Student: The target is a bacterial pleckstrin homology domain-containing protein from Mycobacteriaceae.

Target sequence: MAELRRDGDQLEVRLTVTEKIAGLRGNIRVPASAVAAVAVADQPLSAVAGVRAPGLHLPGRTKIGTWRHAGRKTFAVARRGVPAIRVDLVGQRYDRLVISQPDAATVAEALG

Starting nanobody, numbered sequentially: EVQLVESGGGLVQAGGSLRLSCVASGIDIRDASLAWYRQPPGNERDWVATIFLGLTQYADSVKGRFTVSRDNAKNTLYLQMNSLEPEDTATYYCWDEDDDIWGQGTLVTVSS

Computed backbone of the complex, before any changes:
Amino acid sequence: MAELRRDGDQLEVRLTVTEKIAGLRGNIRVPASAVAAVAVADQPLSAVAGVRAPGLHLPGRTKIGTWRHAGRKTFAVARRGVPAIRVDLVGQRYDRLVISQPDAATVAEALG
Amino acid sequence: EVQLVESGGGLVQAGGSLRLSCVASGIDIRDASLAWYRQPPGNERDWVATIFLGLTQYADSVKGRFTVSRDNAKNTLYLQMNSLEPEDTATYYCWDEDDDIWGQGTLVTVSS
């Protein structure tokens, strides 16, 4: 399962091999100082707007990869039924991260 | 330092073909997540295609007409554009997703 975690002064989205293939990219690192907001998204698919660019989209079930909407980029590993950590970023290649993980509430509280 | 230089843009009639090149230095393109984007006049940059570990994915608007490839010996990424349409008119950019490095772009104009 993908994991958003803090590693010192960085946030890292660690991806499984399957998720790297689905999203056509490797792990993501951003400065923890770039975080503008953190929330839990109970309906993670709805938190991911726009069109796939690139990634895997199983409608109603899964979004893995990059989504673009109105000039903004979201990186997602969003799975139906698994709450996600939603992280809004400033000045980064992604404007938002949406990462489904079982401990989303705990991690979001620790970040926010 | 990572540098990307695009070339091969120009004026072409609708229905024609064009091949763009992106020469990379400072990275080994074999391992990189590399993309083509395009910016139509007066619009935002739109994703066109991505290549990662030999896997490719395309925007719906270009699928079947455009092909991404690479020449590892020349450290060069290509975009073969066939069956060009006036709406393909844009400045085309090569992007290294991992390093967040863009080329300077190459202009493609498709006349009707």

Tutor: All structures and outcomes here are computed rather than measured, with each effect on binding judged from how a prediction model rates the interface.

Student: What does Q57->N do in the binder's CDR2?

Tutor: It leaves the score about level, so the starting design remains the parent. Like glutamine, the shorter asparagine hydrogen-bonds to the target's R52 and G55 backbone and rests against P54. It trades packing on G55 for packing on L24. Elsewhere, binder Y58 gains a backbone hydrogen bond to target R52, while binder S33 loses its bond to the L24 backbone. Either amide seems to serve here.

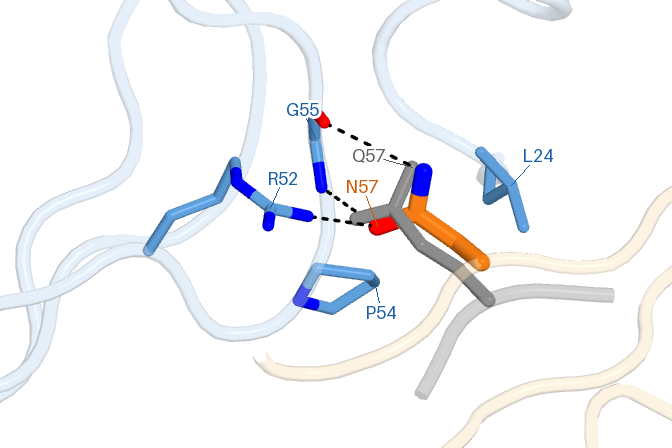
Q57->N beside target L24, R52, P54 and G55, with the old side chain gray, the new one orange and target residues blue. Each close-up shows one of several predicted models, with close polar atoms joined by dashes; a bond that most other predictions lack is treated as absent in the text.

Student: And F52->R + L55->V, also in CDR2?

Tutor: This pair is predicted to destabilize the complex severely. In the parent, F52 lies against the target's K20, L24 and R25, and L55 against I21. The mutant has no reliable placement on the target, so its contacts are unknown. An arginine between two positive target residues could be repelled, and valine has less reach than leucine, but the two effects cannot be separated.

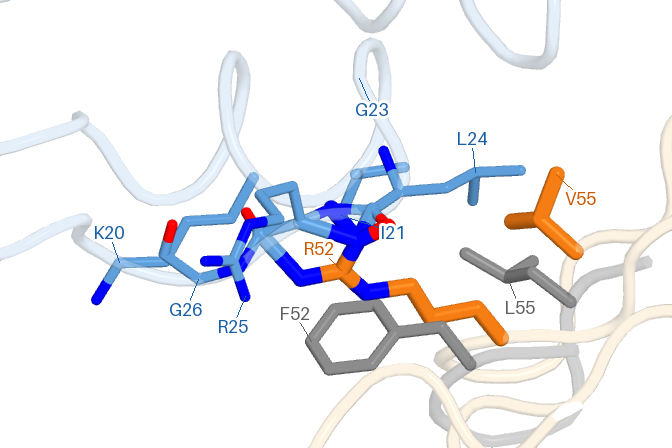
F52->R + L55->V with target K20, I21, L24 and R25.

Student: How does S33->T + T50->S + E97->Y fare?

Tutor: It is far inferior by the score, and again the model cannot settle on a pose. Three contacting residues change at once. S33 in CDR1 hydrogen-bonds to the target's L24 backbone, T50 in CDR2 packs against L24 and P54, and E97 in CDR3 has a salt bridge to R25 and hydrogen bonds to R93 and Y94. A bulky tyrosine may fit that polar site poorly, though any of the three could be responsible.

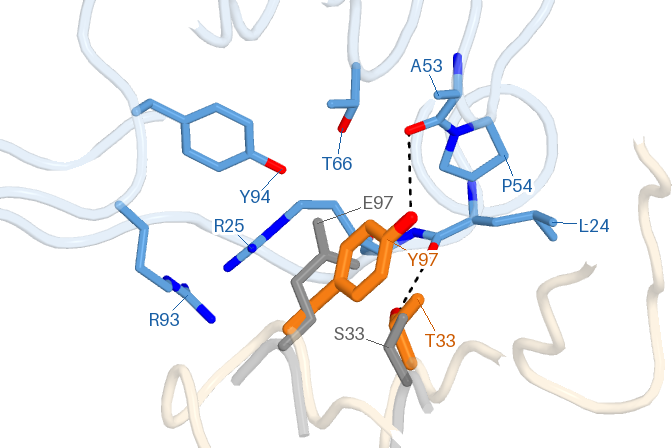
E97->Y and S33->T near target L24, R25, R93 and Y94.

Student: What about Y58->G + E97->N?

Tutor: The prediction is that they stabilize the complex, and this mutant becomes the parent. Y58 in CDR2 only grazed the target's R52, and glycine makes no lasting contact. N97 gives up the salt bridge to target R25 but hydrogen-bonds to that residue, while keeping the bonds to R93 and Y94. Binder D98 also loses its salt bridge to R25, and binder K63 no longer sits near the like-charged target R52. Well-placed neutral hydrogen bonds may serve as well as charge here, although neither mutation can be credited alone.

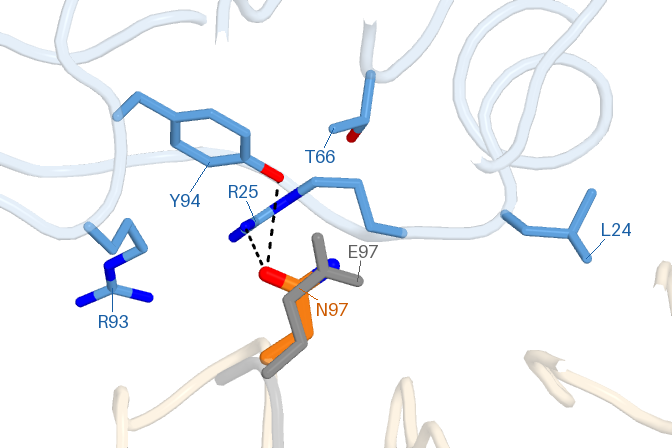
E97->N among target R25, R93 and Y94.

Student: What happens with F52->Y + L55->Y + T56->S?

Tutor: This mutant is superior by the score, so all three CDR2 mutations are carried forward. Y52 covers the target's K20, L24 and R25 as phenylalanine did, Y55 takes over the packing on I21, and S56 just brushes L24, as threonine did. Binder N97 stops packing against R25. Aromatic rings suit leucine, isoleucine and the hydrocarbon stems of lysine and arginine, but these nearly unchanged contacts do not explain the gain.

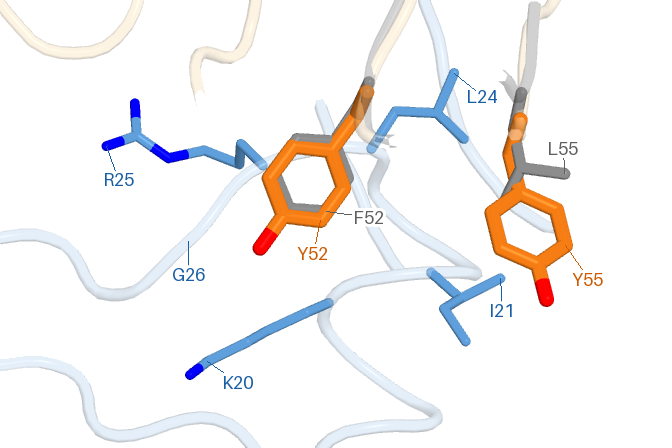
F52->Y + L55->Y against target K20, I21, L24 and R25.

Student: Does D99->E in CDR3 change anything?

Tutor: The score hardly moves, and the parent keeps D99. Both acids make only glancing contact with the target's R93. The extra methylene finds no new partner, which suggests a position at the rim of the interface.

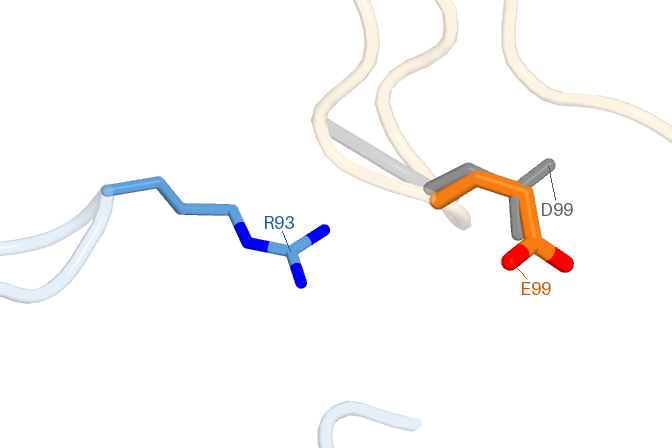
D99->E beside target R93.

Student: How about Y55->R + S56->D + Q57->E?

Tutor: By the score, it is greatly inferior to the parent. Binder R55 packs against the target's I21 and L24 and hydrogen-bonds to the backbones of I21, A22 and G55. D56 has no steady partner. E57 turns the hydrogen bond with target R52 into a salt bridge, and binder D46 gains another with R68. These added contacts do not account for the drop. One possibility is that stripping water from the new charges costs more than their interactions repay.

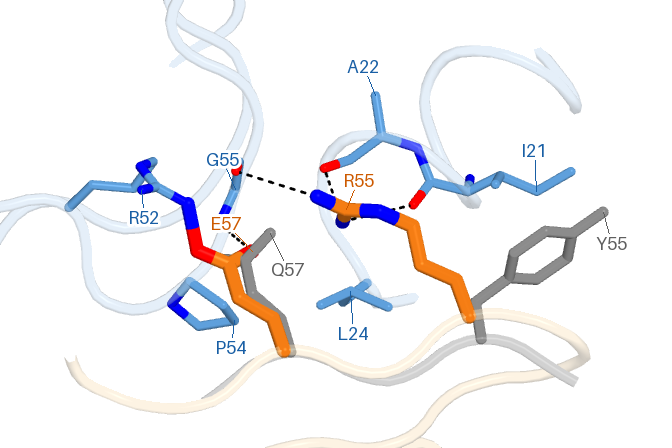
Q57->E and Y55->R with target I21, A22, L24, R52, P54 and G55.

Student: What is the effect of S33->D alone?

Tutor: A large destabilization is predicted. Serine hydrogen-bonds to the target's L24 backbone and nestles against R25, whereas aspartate loses the bond and scarcely reaches R25. Binder N97 also loses its hydrogen bond to R25, and a few new contacts elsewhere do not compensate. An acid might look attractive beside arginine, but this spot seems to need a small, neutral hydrogen-bond donor, which a carboxylate cannot be.

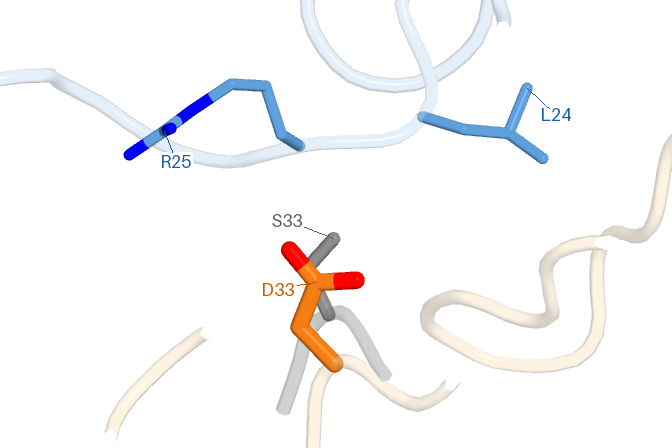
S33->D next to target L24 and R25.

Student: And its CDR1 neighbour, A32->D?

Tutor: That one is predicted to stabilize the complex and joins the parent. Neither alanine nor aspartate makes steady contact with the target. Elsewhere, the binder's framework Y37 gains packing on target R68, and N97 gains a hydrogen bond to Y94. The benefit is presumably indirect, perhaps through the loop's shape or a general attraction to this arginine-rich surface.

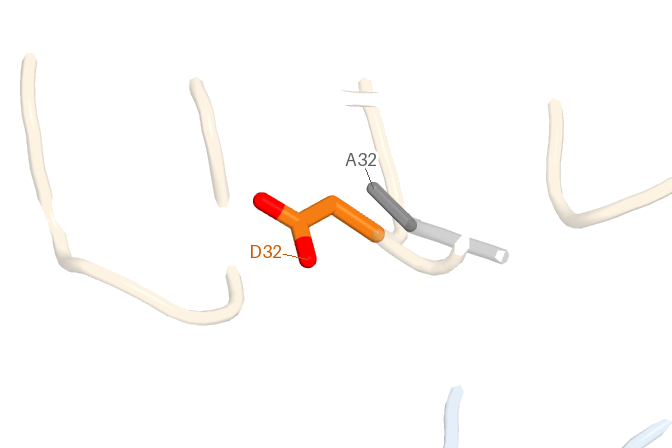
A32->D, with no target residue close enough to be drawn.

Student: What comes of S33->A + Q57->N + D98->Y?

Tutor: The mutant is much inferior by the score and has no dependable pose. Alanine lacks the hydroxyl that S33 offers the target's L24 backbone. Tyrosine replaces a CDR3 aspartate whose backbone bonds to target R93, adding bulk and removing a negative charge. Q57->N was neutral in the starting design, so suspicion falls mainly on the other two, without singling out either.

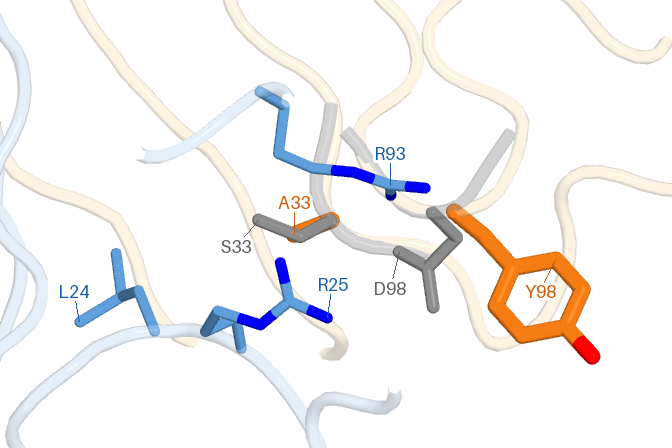
D98->Y and S33->A laid onto the parent's pose, near target L24, R25 and R93.

Student: What does T50->Y do?

Tutor: The model expects it to destabilize the complex, so threonine stays. Tyrosine packs against the same target residues, L24 and P54, but contacts shift around it. Binder Y37 and R45 both lose hold of target R68, and N97 loses a hydrogen bond to R25 while gaining one to R93. The larger ring probably nudges the binder out of its preferred seat.

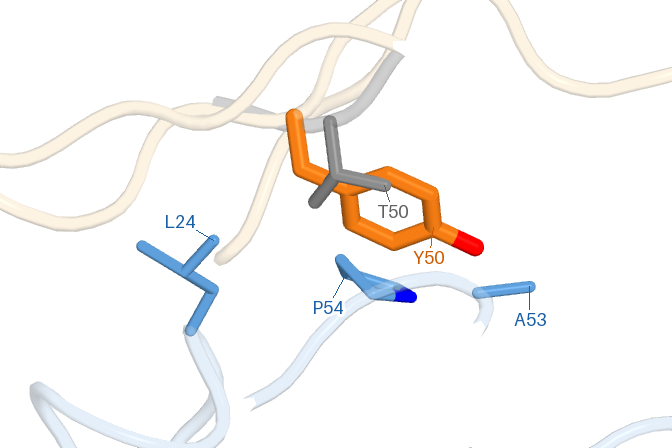
T50->Y against target L24, A53 and P54.

Student: How does Q57->E + N97->R + D100->S compare?

Tutor: It comes out far inferior by the score. E57 again forms a salt bridge with the target's R52. Binder R97 still bonds to Y94, but it loses the bonds to R25 and R93 and brings a positive charge up to R25. S100 hardly meets R93, which D100 packed against, and binder D98 loses its backbone bond there too. Repulsion and a loosened CDR3 are plausible causes. Both mutants carrying E57 fare badly, though neither isolates it.

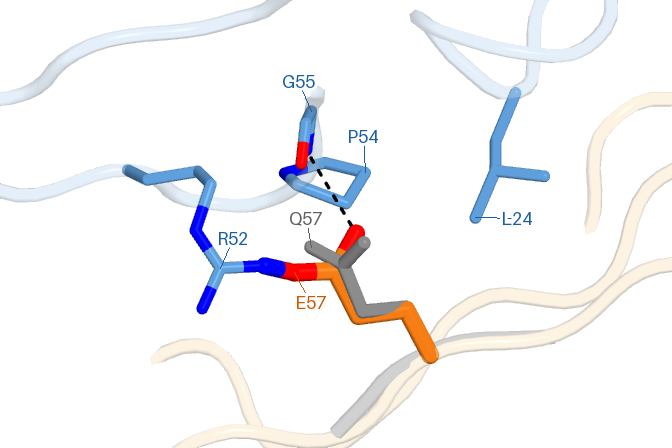
Q57->E with target L24, R52, P54 and G55.

Student: What about Y55->D?

Tutor: It is predicted to destabilize the complex. Tyrosine packs against the target's I21, while aspartate only skims I21 and L24. A short, charged side chain likely leaves that hydrophobic patch poorly covered.

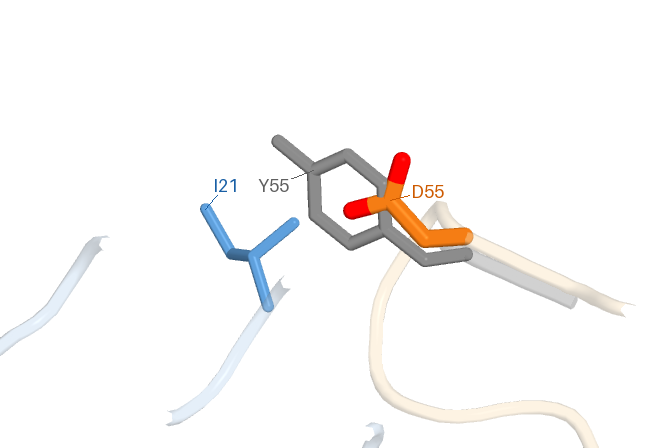
Y55->D beside target I21.

Student: And Y55->G?

Tutor: Here the predicted destabilization is severe, with no trustworthy pose. Glycine leaves no side chain to cover the target's I21 and may also make CDR2 more flexible. Together with the aspartate result, this suggests that binder position 55 needs substantial nonpolar surface.

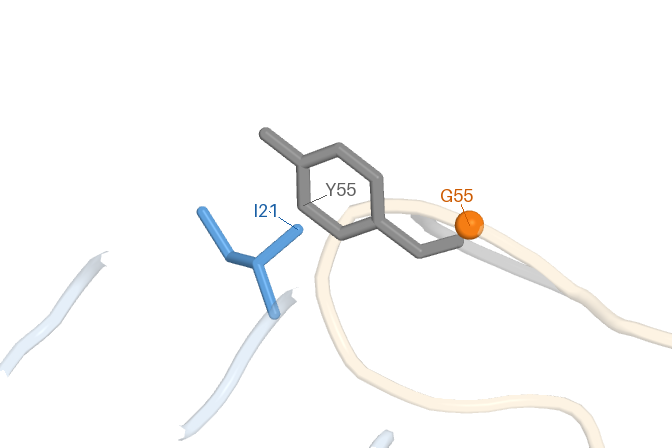
Y55->G laid onto the parent's pose, beside target I21.

Student: What if Y52->F + Y55->L restores the original residues?

Tutor: The score is essentially unchanged, and the parent keeps its tyrosines. F52 packs against the target's K20, L24 and R25, L55 packs against I21, and binder W95 picks up a contact with K73. The hydroxyls therefore look dispensable. This also cautions against crediting the tyrosines for the earlier gain, which came together with T56->S.

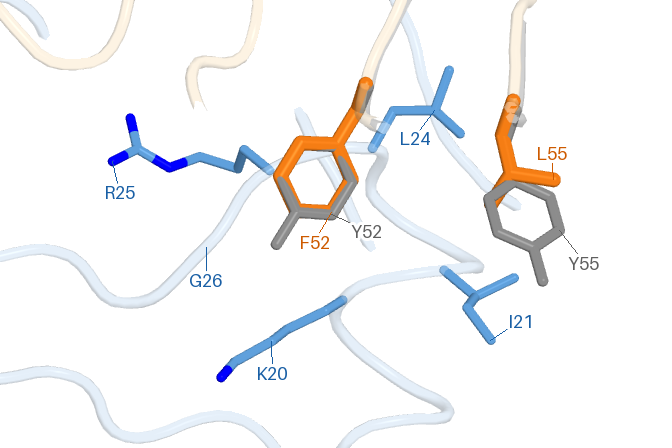
Y52->F + Y55->L against target K20, I21, L24 and R25.

Student: How does Y52->H + Y55->F + D99->S turn out?

Tutor: It is inferior by the score, and by a wide margin. H52 keeps the target's L24 and R25 but no longer reaches K20. F55 still packs against I21, S99 loses the faint touch on R93, and binder Y37 comes away from R68. The smaller, more polar histidine is a reasonable suspect, but the lost negative charge at position 99 could matter too.

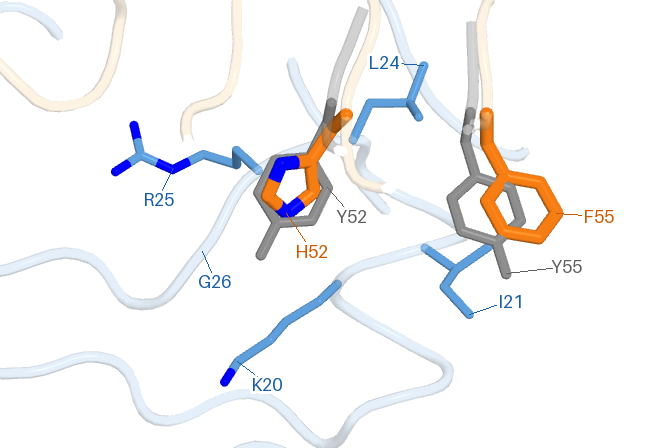
Y52->H and Y55->F near target K20, I21, L24 and R25.

Student: What does S33->T + N97->E do?

Tutor: The pair is predicted to destabilize the complex and is not kept. T33 preserves the hydrogen bond to the target's L24 backbone and the packing on R25. E97 regains its salt bridge to R25 and holds the bonds to R93 and Y94, while binder Y37 loses its packing on R68. The local contacts offer little explanation. The result fits a preference for asparagine at 97, but threonine's extra methyl group could also be the cost.

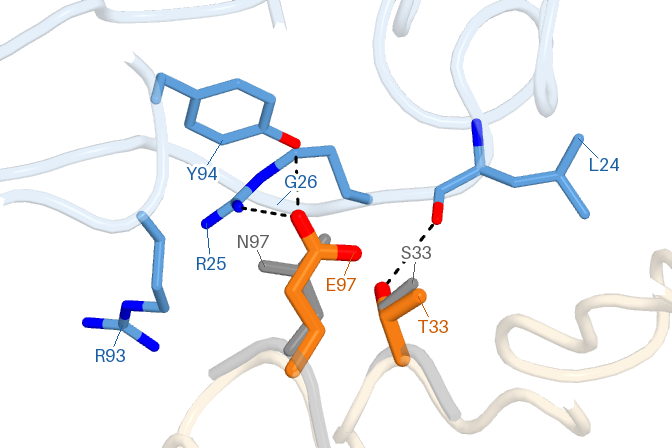
N97->E + S33->T among target L24, R25, R93 and Y94.

Student: Which design is best overall?

Tutor: The parent carrying A32->D + F52->Y + L55->Y + T56->S + Y58->G + E97->N. It is far superior to the starting design by the score, and its interface is predicted with confidence.

Final sequence: EVQLVESGGGLVQAGGSLRLSCVASGIDIRDDSLAWYRQPPGNERDWVATIYLGYSQGADSVKGRFTVSRDNAKNTLYLQMNSLEPEDTATYYCWDNDDDIWGQGTLVTVSS

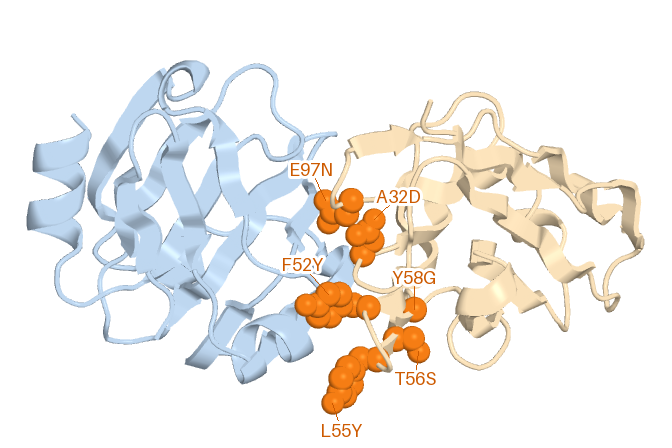
The whole final complex, with the target pale blue, the binder pale orange and the side chains that differ from the start as orange spheres.

Student: So what does this target want from a binder?

Tutor: The predictions favor nonpolar cover for the target's K20, I21, L24 and R25, from phenylalanine or tyrosine at binder position 52 and leucine or tyrosine at 55. They favor a small hydroxyl at 33 for the L24 backbone, a compact threonine at 50 against L24 and P54, and an amide at 57 for target R52 and G55.

In CDR3, the favored arrangement has N97 hydrogen-bonding to target R25, R93 and Y94, with binder W95, D98 and D100 also meeting R93. The framework contributes as well: Y37 and R45 contact target R68, W47 lies on R52, A53 and P54, and D60 pairs with R52. Aspartate at binder position 32 helps without a steady contact.

The predictions argue against aspartate at 33, a bulky ring at 50, and aspartate or glycine at 55. Less certainly, since they appear only in combinations, they disfavor arginine at 52, 55 or 97, histidine at 52 and glutamate at 57. Although the target's surface is rich in arginine, extra salt bridges do not by themselves make a better predicted complex.